# Designing a minibinder against a DUF1569 domain-containing protein

The surface covered by this binder combines a short helix, bearing aliphatic side chains and lysines, with an adjoining proline-rich stretch that carries an arginine, another lysine and a phenylalanine. It belongs to a DUF1569 domain-containing protein from an Ignavibacteriota bacterium. All structures and effects on binding described here come from computation rather than experiment.

Target sequence: MFEFIEDSLLEKLSIDTKPVWGTMTAQHMIEHLVQTLKASNGNSPINDCMNPPEKFPILKKILLSNRPLPKGFVNTIVGEGLKPLQFENLDSAKNELKKEVNFFFNYFNQHPSEKPNNPTFGPLNYEEWIVFHKKHFTHHYTQFGLIPAL

Starting binder, 92 residues: SIKELIDEFLEKLDVNLDKQLEIADKGDYKKAIEGFLAFVKAVAPKDEKISKIVENVRKNNEKYRKLAEKSTDHRKMADFYIDLYEKLDALQ

This is the structural model for those sequences.
Amino acid sequence: MFEFIEDSLLEKLSIDTKPVWGTMTAQHMIEHLVQTLKASNGNSPINDCMNPPEKFPILKKILLSNRPLPKGFVNTIVGEGLKPLQFENLDSAKNELKKEVNFFFNYFNQHPSEKPNNPTFGPLNYEEWIVFHKKHFTHHYTQFGLIPAL
Amino acid sequence: SIKELIDEFLEKLDVNLDKQLEIADKGDYKKAIEGFLAFVKAVAPKDEKISKIVENVRKNNEKYRKLAEKSTDHRKMADFYIDLYEKLDALQ
Repeated sequence: MFEFIEDSLLEKLSIDTKPVWGTMTAQHMIEHLVQTLKASNGNSPINDCMNPPEKFPILKKILLSNRPLPKGFVNTIVGEGLKPLQFENLDSAKNELKKEVNFFFNYFNQHPSEKPNNPTFGPLNYEEWIVFHKKHFTHHYTQFGLIPAL
Repeated sequence: SIKELIDEFLEKLDVNLDKQLEIADKGDYKKAIEGFLAFVKAVAPKDEKISKIVENVRKNNEKYRKLAEKSTDHRKMADFYIDLYEKLDALQ
């Protein structure tokens, strides 16, 4: 099963769940994860990166370390504020999240050498994207109290 | 070893960066960046090479303002952290 989605934790997220920090609603957070999955699975590629290419080697070391991503790195992925919600309700956004995760694995099964661009870390291969998604989901699940804070 | 000192240093910085982000999210960006820079100085290992890197990066903090996005204090701290990490990594 998909380690970083954790269906049992996702079920605890309700429309009324409040973030421990930041201004996202529960649905904004889920839709943000959907968009990041779409960047990685060919459905909505992102061509821009906020860090210059000469920093990509050290950024990949930061990503692949055994430490969580610093919150400042994750917040830069949201972009210029909260995007308007695109799904009717939280449940439909959760269903799309699961669908985009399946698309991610199918995409790399068919395109194992592709390096979709990450807007913070630059082009990432499959294993680097797996590490990113795991840390990114962990960050936002912690943000919403689904995982205990350290 | 120098590697162990750097790993311990970075671990402390990660925890403190998260705390300073909470202050910045409440709108007190100046307090957040000053707190992070003070913490970096306070917990930096006494090793001569590490101390020189820390002071050099702190002195050059202003060049990272030019990479500003809409969350300038968050970006400034991230840029400082990336530059510090890179220079420490070069010692290993």

The binder's helix 1 lies along target Arg67, Pro70 and Lys71, while helix 4 covers target Ile58, Leu59, Ile62 and Phe73 and pairs acidic side chains with target Lys55 and Lys61. Each trial applies replacements to the working design, the best so far.

## Around target Arg67

The first trial, D7E/R58E, changes binder Asp7 in helix 1 and Arg58 in helix 3, neither of which steadily touches the target. As a result, predicted affinity is gained, and both replacements enter the working design. Glu7 forms a salt bridge with target Arg67, whereas Glu58 makes no steady contact. The extra methylene of glutamate plausibly brings the charge within reach, although the two replacements are not tested separately.

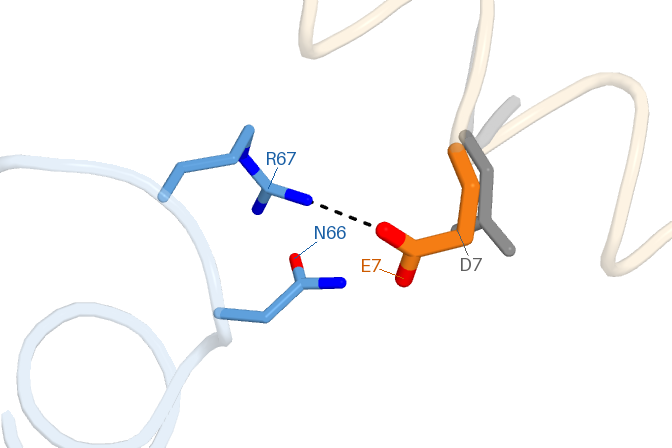
D7E near target Asn66 and Arg67, with the old side chain gray, the new one orange and target residues blue. In every panel, a dashed line is a polar contact in that particular model; the text follows the consensus of the predictions, so the two can differ.

In E22Y/Y85L, binder Glu22 starts out paired with target Lys71, and Tyr85 rests on target Ile58 and Ile62 while hydrogen bonding to Arg67. Predicted binding strength is far lower than for the working design. Leu85 keeps the isoleucine contacts but cannot hydrogen bond through its side chain, and Tyr22 has no steady partner. Binder Asp18 takes over the Lys71 salt bridge, while Tyr81 leaves target Phe73. Either replacement could be responsible.

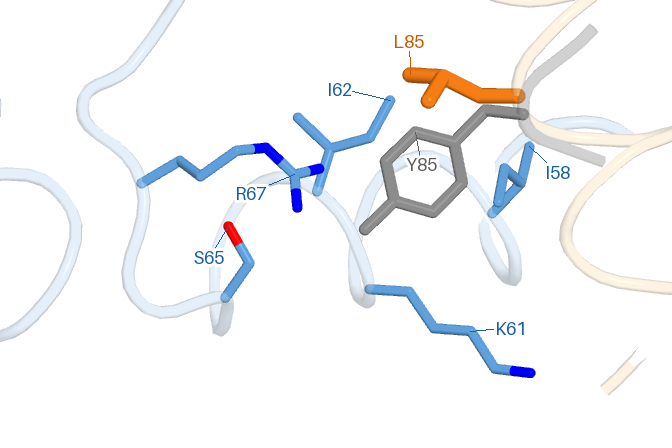
Y85L with target Ile58, Lys61, Ile62 and Arg67.

## Along helix 4

Binder His74 has no steady contact with the target. If the binder takes on H74R, its engagement is expected to stay about the same, so His74 remains. The arginine only grazes target Asn75 and Thr76, probably too lightly to help. Binder Asp83 also loses its salt bridge with target Lys55, at no evident net cost.

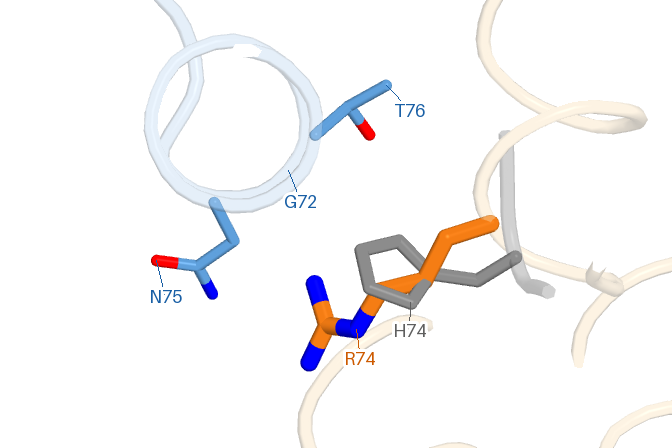
H74R beside target Gly72, Asn75 and Thr76.

D89E lengthens binder Asp89, which lies against target Ile58 and Lys61 and forms a salt bridge with the lysine. The binder then shows a loss in predicted affinity. Glu89 keeps these interactions, and binder Tyr85 adds packing against target Arg67. The Asp83 bridge disappears, but it also did so harmlessly with H74R, so the contacts do not readily explain the decline.

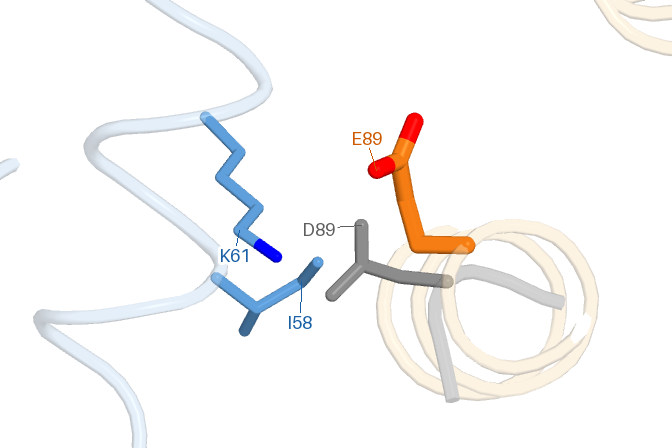
D89E with target Ile58 and Lys61.

The L10W/R75Y variant places aromatic rings at binder Leu10, which leans on target Arg67, and Arg75, which brushes target Met50 and Thr76. It is predicted to be much the weaker binder. Trp10 still meets Arg67, Tyr75 rests on target Asn51 and Thr76, and helix 4 gains packing. However, binder Asp18 and Glu22 lose their polar bonds to target Lys71, and Asp83 loses its bridge. The rings may disturb how the helices sit, with added packing failing to compensate.

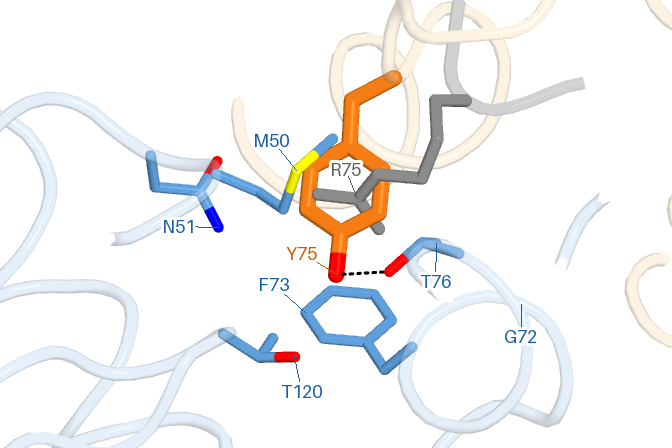
R75Y among target Met50, Asn51, Phe73 and Thr76.

R75S/D89W alters both the light contact of binder Arg75 and the pairing of Asp89 with target Lys61. With these replacements, much predicted affinity is lost. The complex cannot be modelled reliably, so no new contacts can be assigned. Exchanging a small acid for a bulky, neutral ring is a plausible cause, though Ser75 may contribute.

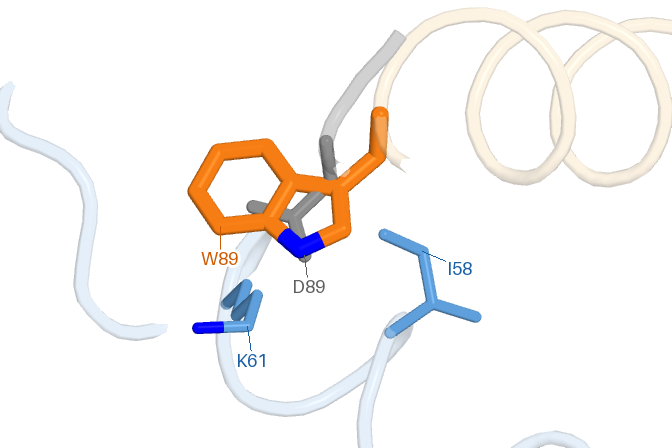
D89W near target Ile58 and Lys61.

D89Q alone puts an amide in place of the binder carboxylate facing target Ile58 and Lys61. Computed binding strength falls far below that of the working design, again without a trustworthy placement. Glutamine is close to glutamate in size yet fares worse, suggesting that negative charge matters here and is best delivered by the shorter aspartate.

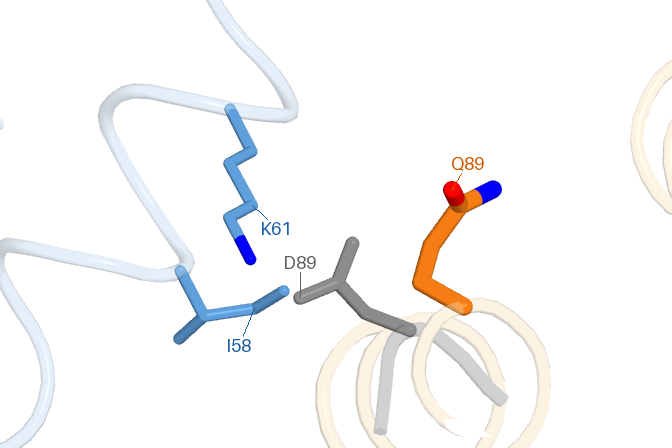
D89Q near target Ile58 and Lys61.

## Around target Phe73

D18E/I82N changes binder Asp18, which touches target Lys71 and hydrogen bonds to its backbone, and Ile82, which sits against target Leu59 and Phe73. Engagement is predicted to be severely impaired. The binder shifts: Glu18 contacts target Trp21 and Lys71, and Asn82 hydrogen bonds to Thr76 and the backbone of Gly72 and Phe73. Helix 1 forms new contacts with Lys71 but loses others at Arg67 and Pro70. A polar amide probably suits the hydrophobic patch poorly, although Glu18 may also drive the shift.

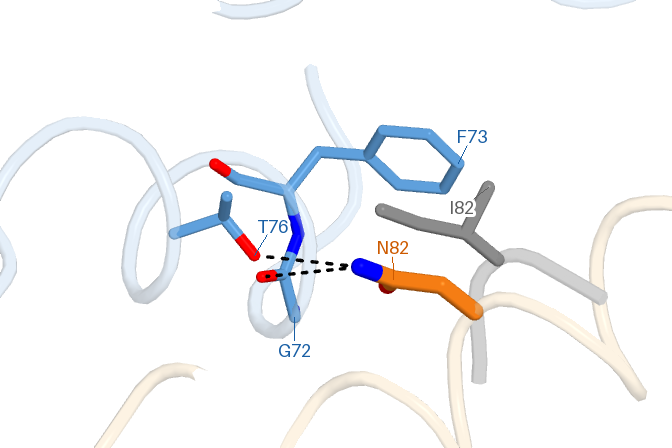
I82N with target Gly72, Phe73 and Thr76, the old binder laid onto the new pose.

Binder Ala78 only just reaches target Phe73. After A78L, the binder shows a gain in predicted affinity, and the replacement is kept. Leu78 settles against target Gly72 and Phe73. Glycine has no side chain, so the larger leucine probably fills space beside it and extends the nonpolar contact.

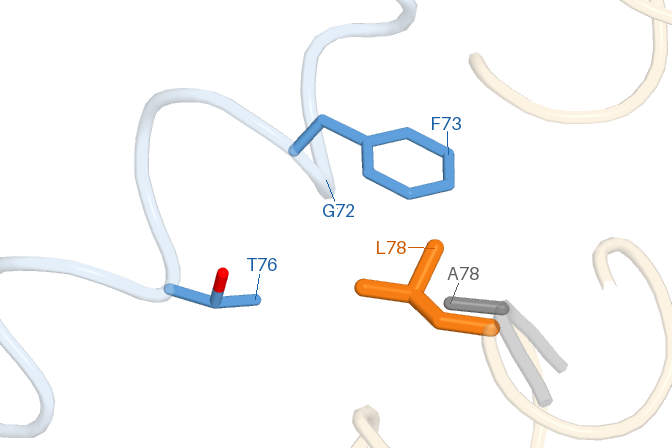
A78L with target Gly72, Phe73 and Thr76.

The R75A/Y85E variant changes binder Arg75, now resting on target Met50 and Thr76, and Tyr85, which spans target Ile58, Ile62 and Arg67. Its predicted binding is far weaker, and no dependable arrangement of the complex emerges. A carboxylate is likely a poor partner for the isoleucines despite the nearby positive charges, but the shortening at position 75 could also matter.

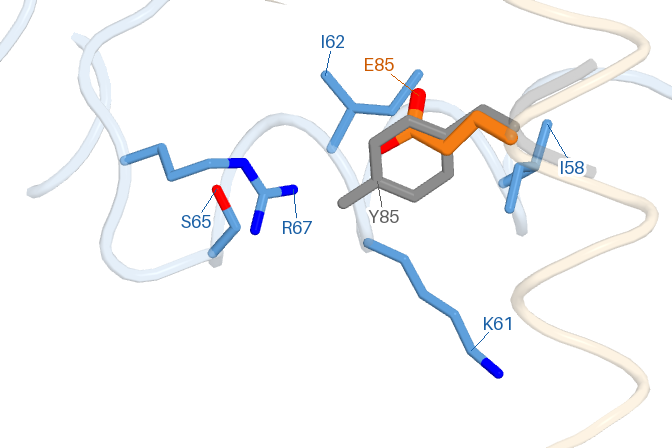
Y85E near target Ile58, Ile62 and Arg67, the variant laid onto the earlier design's pose.

L10T/L78A shortens binder Leu10, against target Arg67, and Leu78, against Gly72 and Phe73. The result is a large loss of predicted affinity. Thr10 hydrogen bonds to Arg67, but binder Glu7 loses its bridge to that residue, and Ala78 makes no steady contact. Undoing A78L probably explains part of the loss, and weaker support for the arginine may explain the rest.

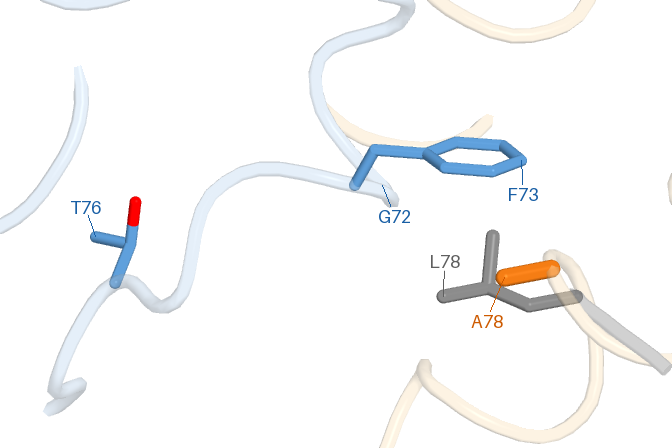
L78A beside target Gly72, Phe73 and Thr76.

## Helix 1 and the neighboring helices

E7K/Y85M replaces two binder partners of target Arg67: the salt-bridging Glu7 and the hydrogen-bonding Tyr85. Predicted binding strength is lower than for the working design. Lys7 has no steady contact, and Met85 retains only the packing on target Ile58 and Ile62. Binder Arg75 and Ile82 gain contacts with target Asn51 and Lys55, respectively. Losing polar bonds to Arg67 is the likely cost, though neither replacement is isolated.

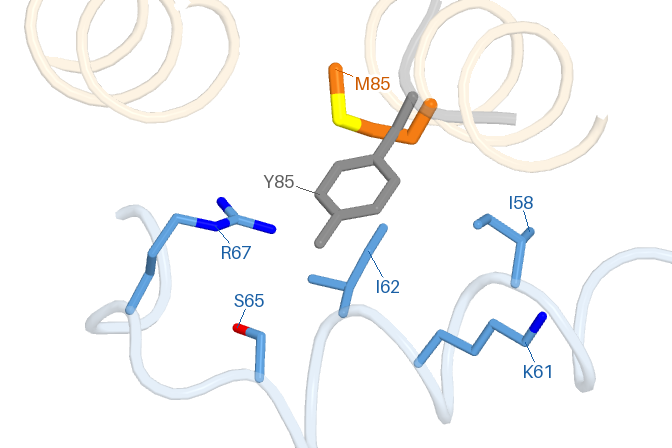
Y85M with target Ile58, Lys61, Ile62 and Arg67.

E7D/L10E also changes two binder residues at target Arg67, the charged Glu7 and the nonpolar Leu10. The binder's engagement is expected to be greatly impaired, and its position becomes uncertain. Because the starting design accommodates Asp7, suspicion falls mainly on Glu10. The arginine may need a nonpolar support more than another nearby acid.

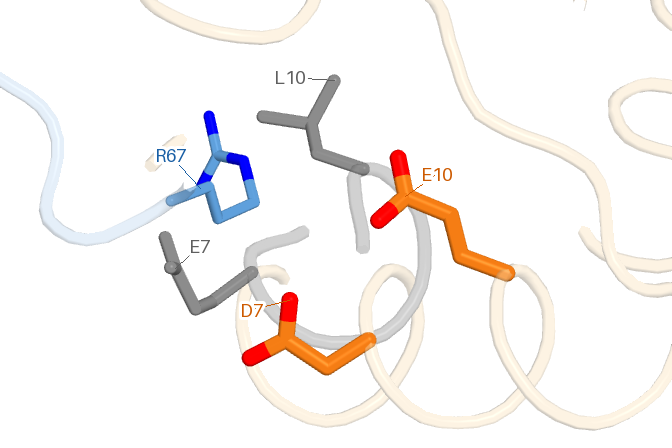
E7D/L10E near target Arg67, the variant laid onto the earlier design's pose.

I33F/R65K changes binder Ile33 in helix 2 and Arg65 in helix 3, both without steady target contacts. Predicted affinity rises, and the working design keeps both replacements. Neither new side chain steadily touches the target, but binder Leu21 gains packing on target Lys71 and Arg75 hydrogen bonds to Asn51. A subtle adjustment of the binder's helices is possible, but direct contacts offer no explanation.

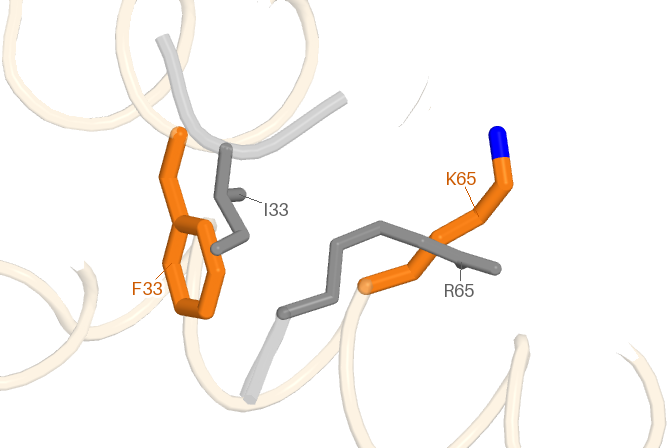
I33F/R65K, with no target residue close enough to be drawn.

The D14R/I82T variant changes binder Asp14, paired with target Arg67, and Ile82, against target Leu59 and Phe73. It is predicted to be the weaker binder. Arg14 lies on target Arg67 and Pro68 without a salt bridge, Thr82 only skims the hydrophobic patch, and binder Glu86 loses its bridge to target Lys55. Both charge repulsion and looser packing may contribute.

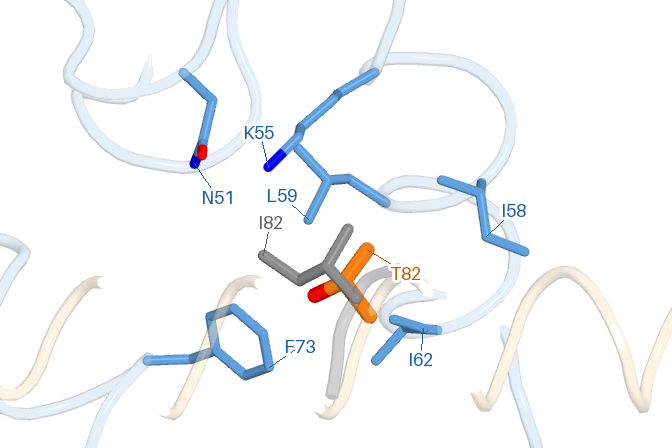
I82T among target Ile58, Leu59, Ile62 and Phe73.

## The interface as a whole

The best design overall carries D7E/I33F/R58E/R65K/A78L. It is predicted to bind far better than the starting design, with a confidently modelled interface.

Final binder: SIKELIEEFLEKLDVNLDKQLEIADKGDYKKAFEGFLAFVKAVAPKDEKISKIVENVEKNNEKYKKLAEKSTDHRKMLDFYIDLYEKLDALQ

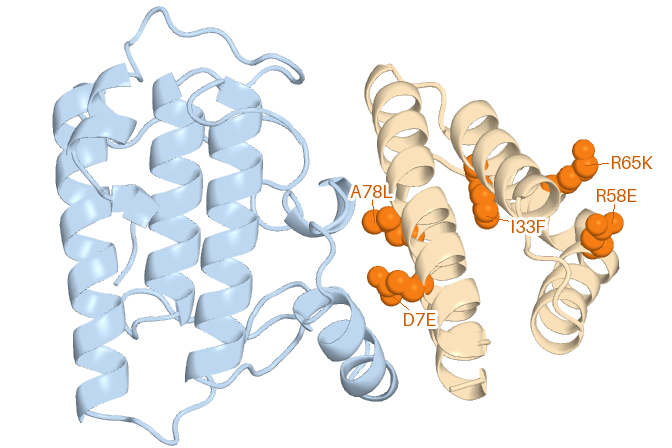
The final complex, with the target pale blue, the binder pale orange and side chains that differ from the start shown as orange spheres.

The predictions favor nonpolar packing bordered by acids that meet the target's positive charges. On binder helix 1, Glu7 and Asp14 pair with target Arg67 while Leu10 supports it. Binder Leu17 covers target Pro70, and Asp18, Leu21 and Glu22 engage Lys71.

On helix 4, the favored residues are Leu78 beside target Gly72, Tyr81 and Ile82 around Phe73, and Tyr85, whose ring covers Ile58 and Ile62 while it hydrogen bonds to Arg67. Binder Asp83 and Glu86 meet target Lys55, and the short, acidic Asp89 suits Lys61.

The clearest changes to avoid are lengthening or neutralizing binder Asp89. Paired replacements also argue, less directly, against positive charge at binder positions 7 and 14, polar or bulky residues at 10, polar residues at 82, and the loss of Arg75 or Tyr85.